Target, thioredoxin from Cyanophyceae (possibly one domain of it): MMLLSVNEQMFTQEVLKSSSPVLVHFWAPWCGLCKLIMPQLCQFQQDWRGTIKVVGVNADQSLKLANTYRLQTLPTLIIFDRGQVLYRLEHFQGREDLRRRLDSFMVSDLNYRKIRQAQEVLPLEV
Binder, starting design: DPQEMVEFMKRNASPELYTAFKQEVFREKLKVLRDNGQDSPTPEQTEKVYRKVFKKYYKIANQ

In silico complex, binder last:
């Protein structure tokens, strides 16, 4: 496991109260696709170091969290920012689909939302 | 016994069928917790979930 492992006790501090966005990988030992995407998630963490934090949660051992976020299948990826869910990624059509959707989110959606939140004004910048 | 059911499925099911079995157990555990307002299942609830799901998947694994 190359990602920080977060359990229910750690979740509030490491995810909800994090000063940066957090990508949470909900996984389980029996989930083959969860293992298959792990190298891509480790590479994503390295590529975006300083911008987004990546952690893993064993959903089979954290059923309270699994219910809180209404998980249905594994893997499920959820991006949090300021304690709020920004993006859910599930039902991948393969590793390349995962890569494209994460990269697109980082370039377009996350940067856009950060710019809007920081300004808190209309596009005219007052 | 949940362990026996899991070992049977590991030995007798394709990887895809085994994953489907575990996914359904996972979903059924979550349903039990929601239905009862619980954070964790009791051992008895876990056993019931496994028996319910295993009955379905046992037939498929023996085809």
């Amino acid at each position: 496991m190359m990602l920080l492992s977060v359990n229910e006790q750690m979740f509030t501090q490491e995810v909800l109260k994090s000063s940066s966005p957090v990508l949470v990988h909900f996984w389980a030992p029996w989930c083959g696709l969860c293992k298959l995407i792990m190298p891509q998630l480790c590479q994503f963490q390295q590529d975006w170091r300083g911008t987004i934090k990546v952690v893993g949660v064993n959903a089979d051992q954290s059923l309270k969290l699994a219910n809180t976020y209404r998980l249905q299948t594994l893997p499920t990826l959820i991006i949090f920012d300021r304690g709020q869910v920004l993006y859910r990624l599930e039902h991948f059509q393969g590793r390349e689909d995962l890569r494209r959707r994460l990269d697109s989110f980082m370039v377009s959606d996350l940067n856009y939302r950060k710019i809007r939140q920081a300004q808190e004004v209309l596009p005219l910048e007052v | 016994d949940p362990q026996e059911m899991v070992e049977f499925m590991k030995r007798n099911a394709s990887p895809e069928l085994y994953t489907a079995f575990k996914q359904e157990v996972f979903r059924e555990k979550l349903k039990v917790l929601r239905d009862n307002g619980q954070d964790s299942p009791t051992p008895e609830q876990t056993e019931k979930v496994y028996r319910k799901v295993f009955k379905k998947y046992y037939k498929i694994a023996n085809q």
The structures and binding effects described here are all computed, and however plausible they look, they are predictions, not measurements.

Problem: Round 1 makes four changes on the binder's helix 2, K22A/Q23N/L30V/L33A. K22 packs on the target's W30. Q23 packs on W30 and T73 and hydrogen-bonds to the backbone of L74. L30 packs on L63, A66 and N67, with a backbone hydrogen bond to N67, and L33 packs on L63. What happens when all four are replaced together?

Solution: The variant ranks far lower, so the starting design remains the best design so far. A22 and N23 still reach W30, but N23 loses T73 and L74. V30 keeps A66 and N67 without L63, and A33 only grazes N67. T19 and Q38 gain hydrogen bonds, while R27 loses its own. The likely reason is that smaller side chains cover less of the greasy surface around L63.

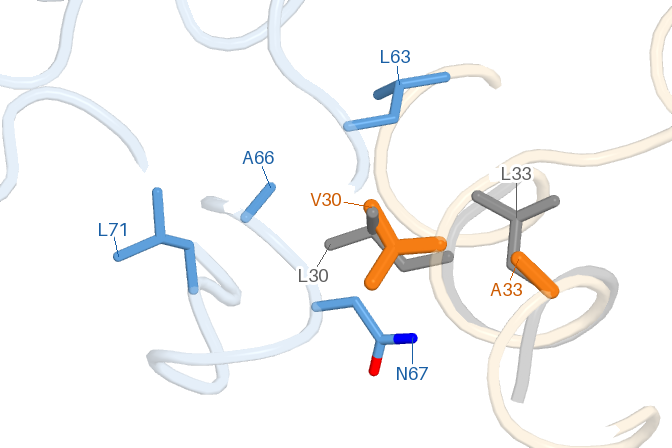
Close-up of L30V and L33A, with old side chains gray, new ones orange, and the target's L63, A66, N67 and L71 blue. In every panel, a dashed line is a polar contact in that particular model; the description keeps to bonds found in a majority of the models.

Problem: Round 2 tries R34L/D39M. At the end of helix 2, R34 hydrogen-bonds to and packs on the target's N67. In the loop that follows, D39 forms a salt bridge with K64. Can greasy side chains stand in for these two?

Solution: Predicted binding is greatly reduced, and the change is dropped. The model no longer settles on a trustworthy placement, so there are no new contacts to read. Presumably N67 and K64, one polar and one charged, are poorly served by side chains that offer neither polarity nor charge.

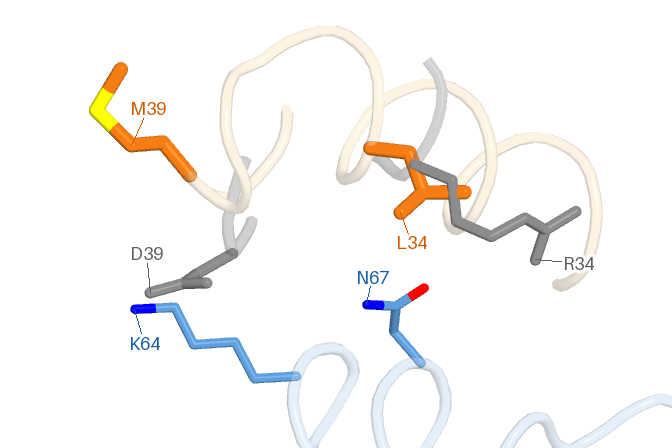
Close-up of R34L and D39M beside the target's K64 and N67.

Problem: Round 3 makes K22D/K29W/L30H/L33F, again all on helix 2. K22 lies on the target's W30, K29 just grazes L63, L30 covers L63, A66 and N67, and L33 rests on L63. Does this mix of charge, polarity and bulk suit the surface?

Solution: It scores far below the best design so far, which stands. Again the binder's position is uncertain, and no contacts can be trusted. One plausible cause is L30H, which sets a polar ring where a greasy side chain had covered L63 and A66, but the four changes cannot be separated.

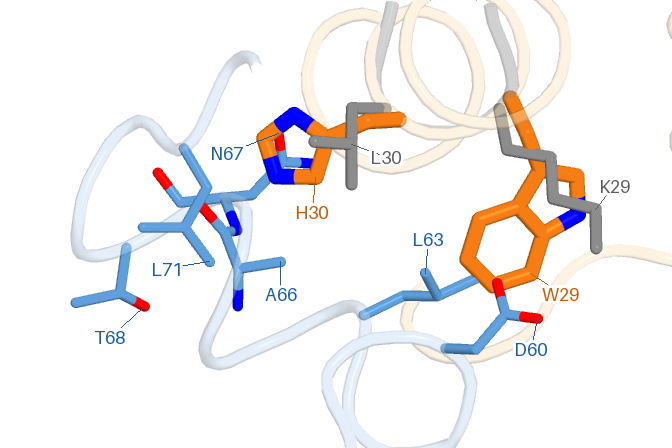
L30H and K29W laid onto the earlier design's pose, near the target's D60, L63, A66, N67, T68 and L71.

Problem: Round 4 is F26I/P41I. F26, mid-helix 2, touches more of the target than any other binder residue: W30, A59, L63, A66, L71 and L74. P41, in the loop after the helix, packs on L63. Both replacements are greasy. Is greasiness enough?

Solution: The pair is predicted to bind far worse and is set aside, with no reliable pose to inspect. Isoleucine is smaller than phenylalanine and lacks its aromatic ring, so it may fill the pocket less well. P41I could equally be at fault.

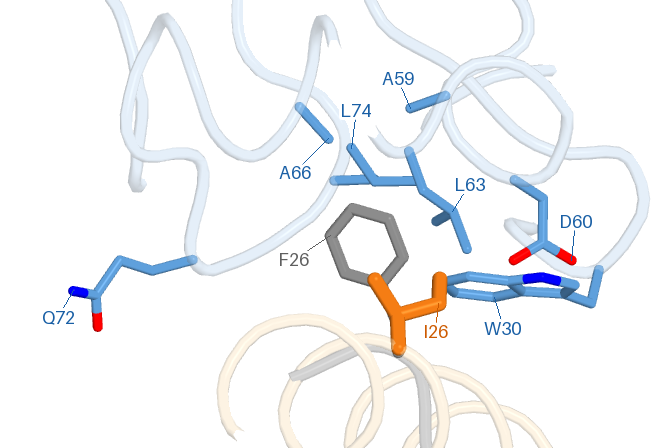
F26I laid onto the earlier design's pose, with the target's W30, A59, D60, L63, A66, Q72 and L74.

Problem: Round 5 tests R34Q/T42D. R34 hydrogen-bonds to and packs on the target's N67, while T42, in the loop, has no steady contact. What does losing the positive charge at 34 cost?

Solution: Predicted binding is essentially unchanged, and the best design so far is kept. Q34 still hydrogen-bonds to N67, and D42 touches nothing steadily. R27 loses its bond to the backbone of Q72, and L30 loses L63. The result suggests that position 34 needs a polar partner for N67 more than it needs a charge.

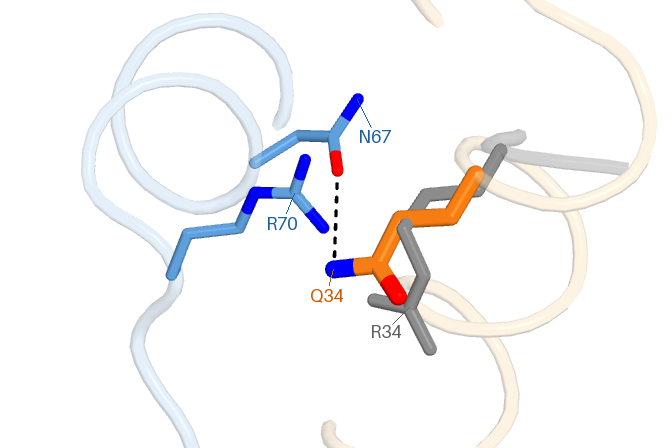
Close-up of R34Q with the target's N67 and R70.

Problem: Round 6 pairs L30Y with D39E. L30 packs on the target's L63, A66 and N67 and bonds to N67 through its own backbone. D39 holds K64 by a salt bridge, and glutamate keeps that charge on a longer side chain. Do the two fit?

Solution: They give a large predicted loss, and neither is carried forward. The modelled complex is too unsure to show contacts. Tyrosine is bulkier than leucine and carries a polar hydroxyl, which may not suit the space beside L63 and A66.

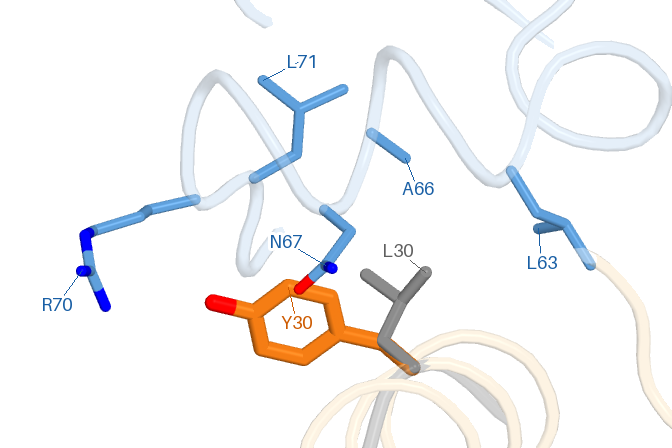
Close-up of L30Y with the target's L63, A66, N67, R70 and L71.

Problem: Round 7 keeps D39E but joins it to T19F. T19, early in helix 2, only grazes the target's W30, and D39 pairs with K64. Might an aromatic ring at 19 find more to hold?

Solution: The variant ranks far lower, and the best design so far is untouched. No confident placement emerges. Since D39E preserves the negative charge, charge alone does not explain the drop, and the contacts cannot say which change matters.

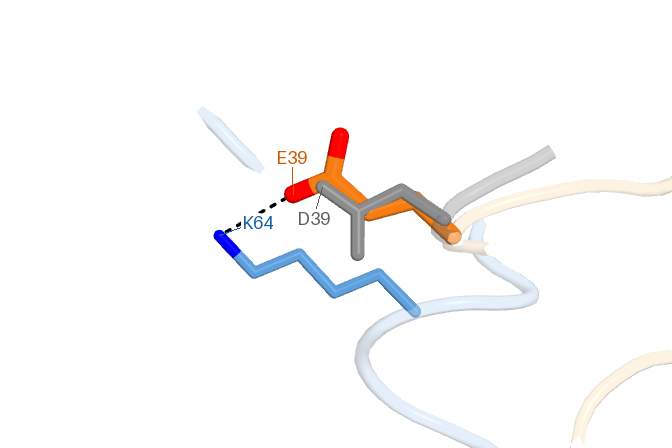
Close-up of D39E beside the target's K64.

Problem: Round 8 is Y18L/F26N. Y18 lightly touches the target's W30, and F26 fills the greasy pocket formed by W30, A59, L63, A66, L71 and L74. What follows when an amide takes that central place?

Solution: Predicted binding falls sharply, and the change is rejected. The binder has no dependable pose. Asparagine is small and polar, so it probably makes a poor filling for a pocket lined with greasy side chains, though Y18L may contribute.

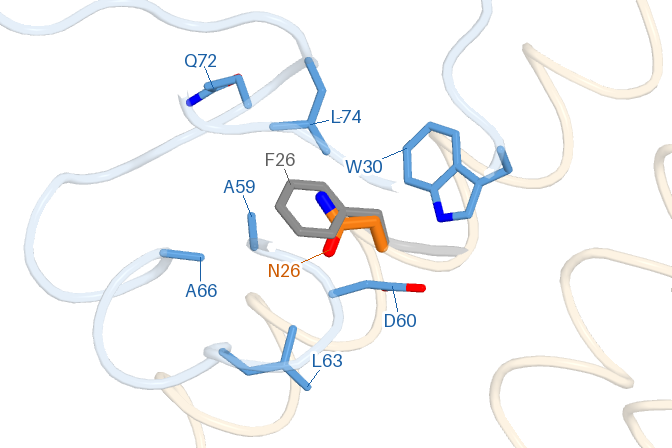
F26N laid onto the earlier design's pose, with the target's W30, A59, D60, L63, A66, Q72 and L74.

Problem: Round 9 combines K22I/F26Y/L30R/P41V. K22 packs on the target's W30, F26 fills the central pocket, L30 covers L63, A66 and N67, and P41 rests on L63. Which way does this set go?

Solution: It scores far below the best design so far, which continues unchanged. The prediction offers no firm contacts. A charged arginine at 30 would face L63 and A66, which cannot pair with its charge; that is a likely cost, but not an isolated one.

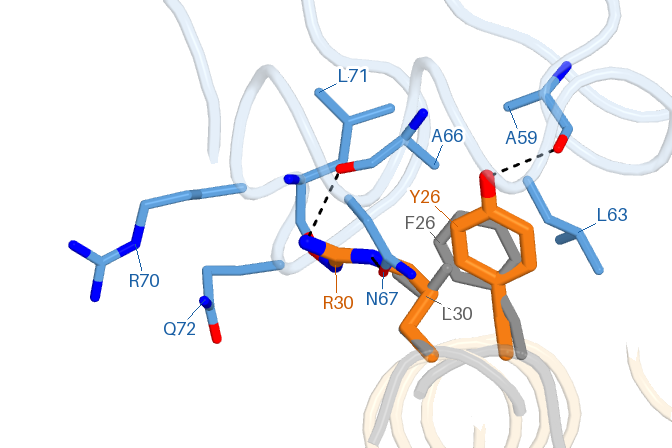
Close-up of F26Y and L30R with the target's A59, L63, A66, N67, R70, L71 and Q72.

Problem: Round 10 makes K22R/F26I/K29H/L30V. F26I returns in new company, and K22R keeps its positive charge. Before the change, K22 sits on the target's W30, F26 in the pocket, K29 at the edge of L63, and L30 on L63, A66 and N67. How does this set compare?

Solution: It ranks about level, so it is not adopted. R22 keeps W30 and adds a salt bridge with D60. I26 retains only W30, H29 now packs on L63, and V30 holds A66, N67 and R70. Y18 and T19 pack on W30 and L33 on N67, while R34 stops packing on N67. The new contacts may offset what F26 gives up, so F26I is not ruinous in every setting.

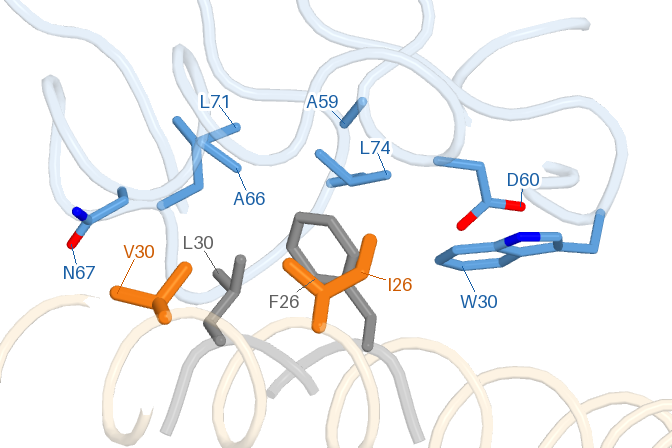
Close-up of F26I and L30V with the target's W30, A59, D60, A66, N67, L71 and L74.

Problem: Round 11 brings together T19M/L30Y/R34Q/D39E. T19 grazes the target's W30, L30 covers L63, A66 and N67, R34 bonds to N67, and D39 pairs with K64. R34Q has already held level in other company. Does it here?

Solution: The set is predicted to bind far worse and goes no further. Its pose is unreliable. R34Q seems an unlikely sole cause, given round 5; the bulk and hydroxyl of L30Y are a more plausible one, though still unproven.

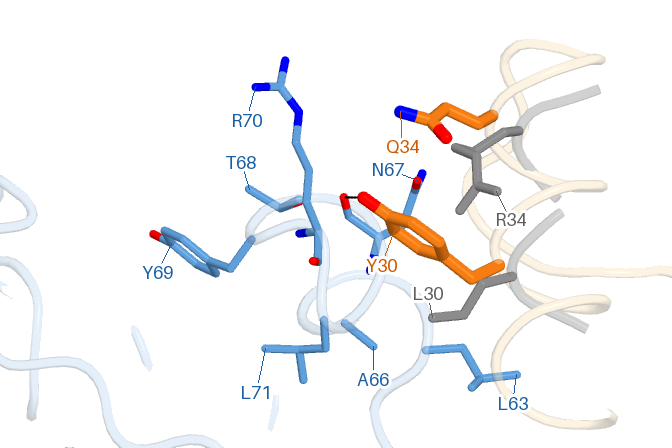
Close-up of L30Y and R34Q with the target's L63, A66, N67, T68, Y69, R70 and L71.

Problem: Round 12 is K22Q/Q23A/F26Y/L30A. K22 packs on the target's W30. Q23 touches W30 and T73 and bonds to the backbone of L74. F26 fills the pocket, and L30 covers L63, A66 and N67. Can tyrosine at 26 make up for trimming elsewhere?

Solution: There is a large predicted loss, and the best design so far stays. Y26 packs on W30, A59, D60, L63 and A66 and gains a hydrogen bond to the backbone of L71. Yet Q22 and A23 keep only W30, A30 keeps only its backbone bond to N67, and R27 loses Q72, though T19 bonds to the backbone of W30. Alanine at 30 is probably too small to cover L63 and A66.

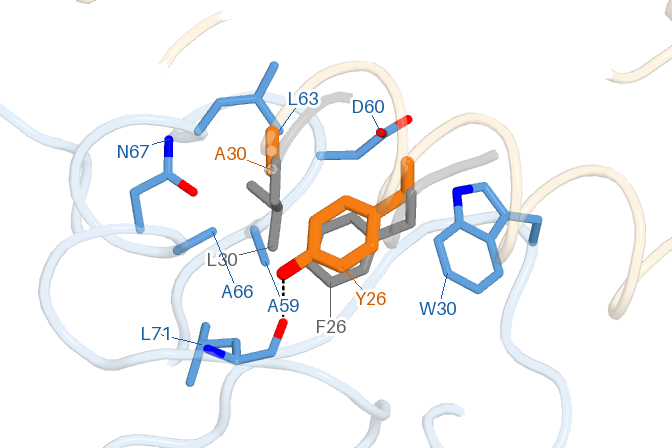
Close-up of F26Y and L30A with the target's W30, A59, D60, L63, A66, N67 and L71.

Problem: Round 13 tries F26Q/D39V. F26 sits in the greasy pocket between the target's W30 and L74, and D39 forms the salt bridge with K64. One change adds polarity, and the other removes charge. What is the result?

Solution: The variant ranks far lower and is discarded, with no trustworthy contacts. Both changes plausibly hurt, since glutamine is polar in a greasy pocket and valine cannot pair with K64's charge.

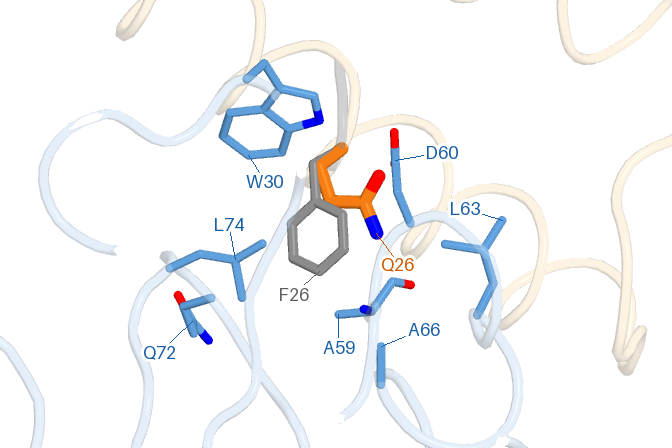
F26Q laid onto the earlier design's pose, with the target's W30, A59, D60, L63, A66, Q72 and L74.

Problem: Round 14 makes Q23G/L33Y. Q23 packs on the target's W30 and T73 and bonds to the backbone of L74, while L33 packs on L63. What do a missing side chain and a large one do together?

Solution: Predicted binding is much reduced, and the change is not kept. G23 merely brushes W30. Y33 moves to K64 and N67, F26 trades L71 for D60, R34 loses its bond to N67, and D39 no longer packs on K64. Glycine has no side chain with which to replace Q23's contacts, a likely part of the loss.

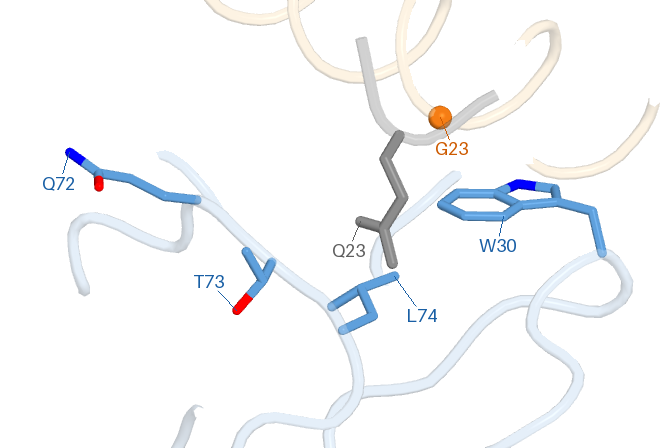
Close-up of Q23G with the target's W30, Q72, T73 and L74.

Problem: Round 15 is F26L/D39E. Leucine keeps the pocket contact to the target's W30, A59, L63, A66, L71 and L74 greasy but not aromatic, and glutamate keeps the charge facing K64. Are these gentle swaps tolerated?

Solution: They score far below the best design so far, which is retained. The pose is not dependable, and the contacts do not explain why such conservative changes fare so badly.

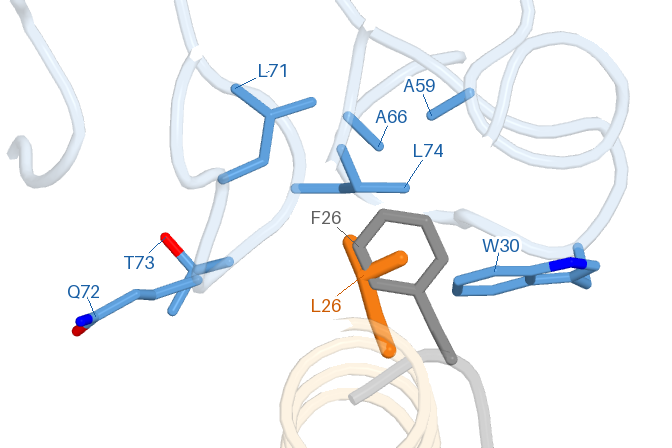
Close-up of F26L with the target's W30, A59, A66, L71, Q72, T73 and L74.

Problem: Round 16 tests K22M/E44A. K22 packs on the target's W30, and E44, on helix 3, has no steady contact. What does methionine do against that tryptophan?

Solution: The variant ranks higher and becomes the best design so far, carrying both changes forward. M22 still packs on W30, Y18 now joins it there, and A44 touches nothing steadily. A long, greasy, uncharged side chain probably suits the tryptophan's aromatic face, although E44A is not tested apart.

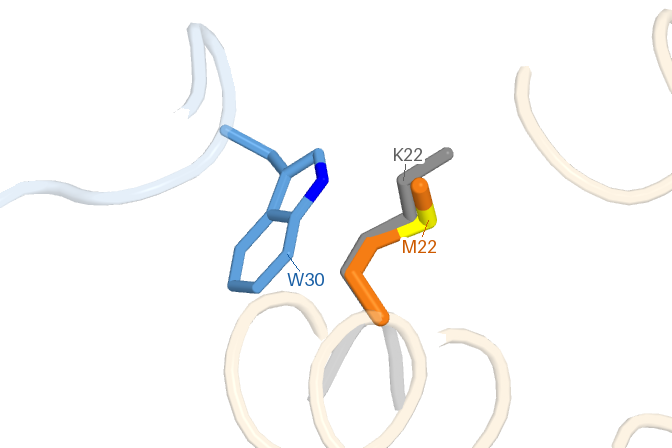
Close-up of K22M against the target's W30.

Problem: Round 17 builds on that design with T19D/E28G/K29L/A61V. T19 grazes the target's W30, and K29 now packs on L63. E28 on helix 2 and A61 on helix 3 have no steady contact. Where does this leave the binder?

Solution: Predicted binding is improved, and all four changes are kept in the new best design so far. L29 packs on L63, D19 lightly touches W30 and C31, and G28 and V61 stay clear of the target. Leucine against leucine is a sensible greasy match, but its share of the gain is not isolated.

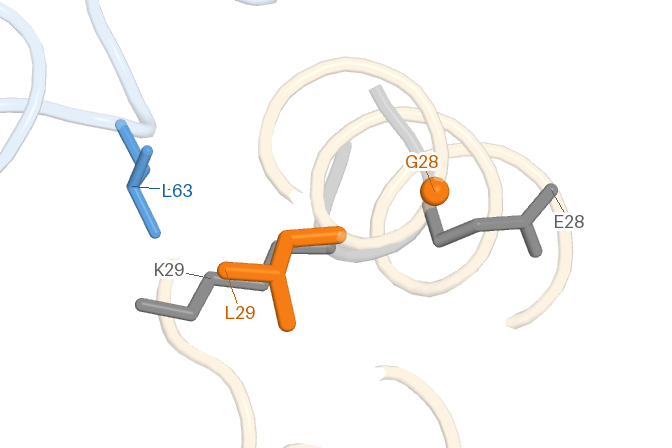
Close-up of K29L and E28G near the target's L63.

Problem: Round 18 changes two neighbours in the core, F26Y/L30F. F26 fills the pocket of W30, A59, L63, A66, L71 and L74 on the target, and L30 packs on L63, A66, N67 and L71. Is there room for a hydroxyl and an extra ring?

Solution: The pair is predicted to bind far worse, and the design from round 17 stands. No firm pose remains. The added bulk may overfill the greasy site, but the two changes are not separated.

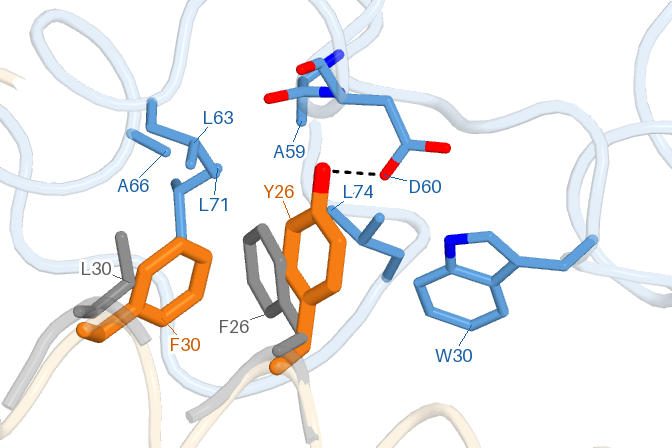
Close-up of F26Y and L30F with the target's W30, A59, D60, L63, A66, L71 and L74.

The best design overall is the one from round 17, carrying T19D/K22M/E28G/K29L/E44A/A61V. It ranks far higher than the start, and its predicted interface is confident.
Binder, final design: DPQEMVEFMKRNASPELYDAFMQEVFRGLLKVLRDNGQDSPTPAQTEKVYRKVFKKYYKIVNQ

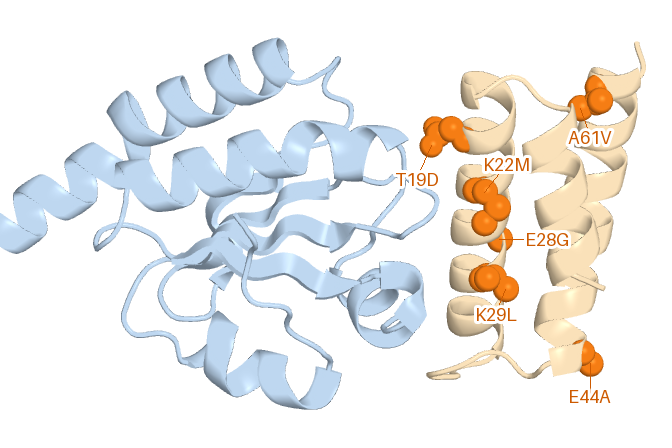
The whole final complex, target pale blue and binder pale orange, with side chains that differ from the start as orange spheres.

What does this target want? The predictions favor a greasy ridge along helix 2. At its center, F26 fills the pocket between W30 and L74. Asparagine, glutamine, tyrosine and leucine there all come in sets that rank far lower, while isoleucine does so once and holds level once. L30 is best left alone: only valine ever holds level, and only in one of two sets, while polar, larger or smaller replacements all accompany heavy losses. L33 and P41 pack on L63, and every set that changes either ranks far lower.

Around this core, position 22 favors a long side chain against W30: methionine accompanies a gain, and arginine holds level. Position 29 seems to welcome leucine on L63. Q23 should keep its reach to T73 and L74. Position 34 needs a polar group for N67, and glutamine can serve. D39 pairs with K64, and even glutamate appears only in losing sets, so aspartate is the safer choice. Avoid polar or charged groups in the greasy center and greasy ones facing N67 or K64. Because most changes came in groups, these remain leanings, not rules.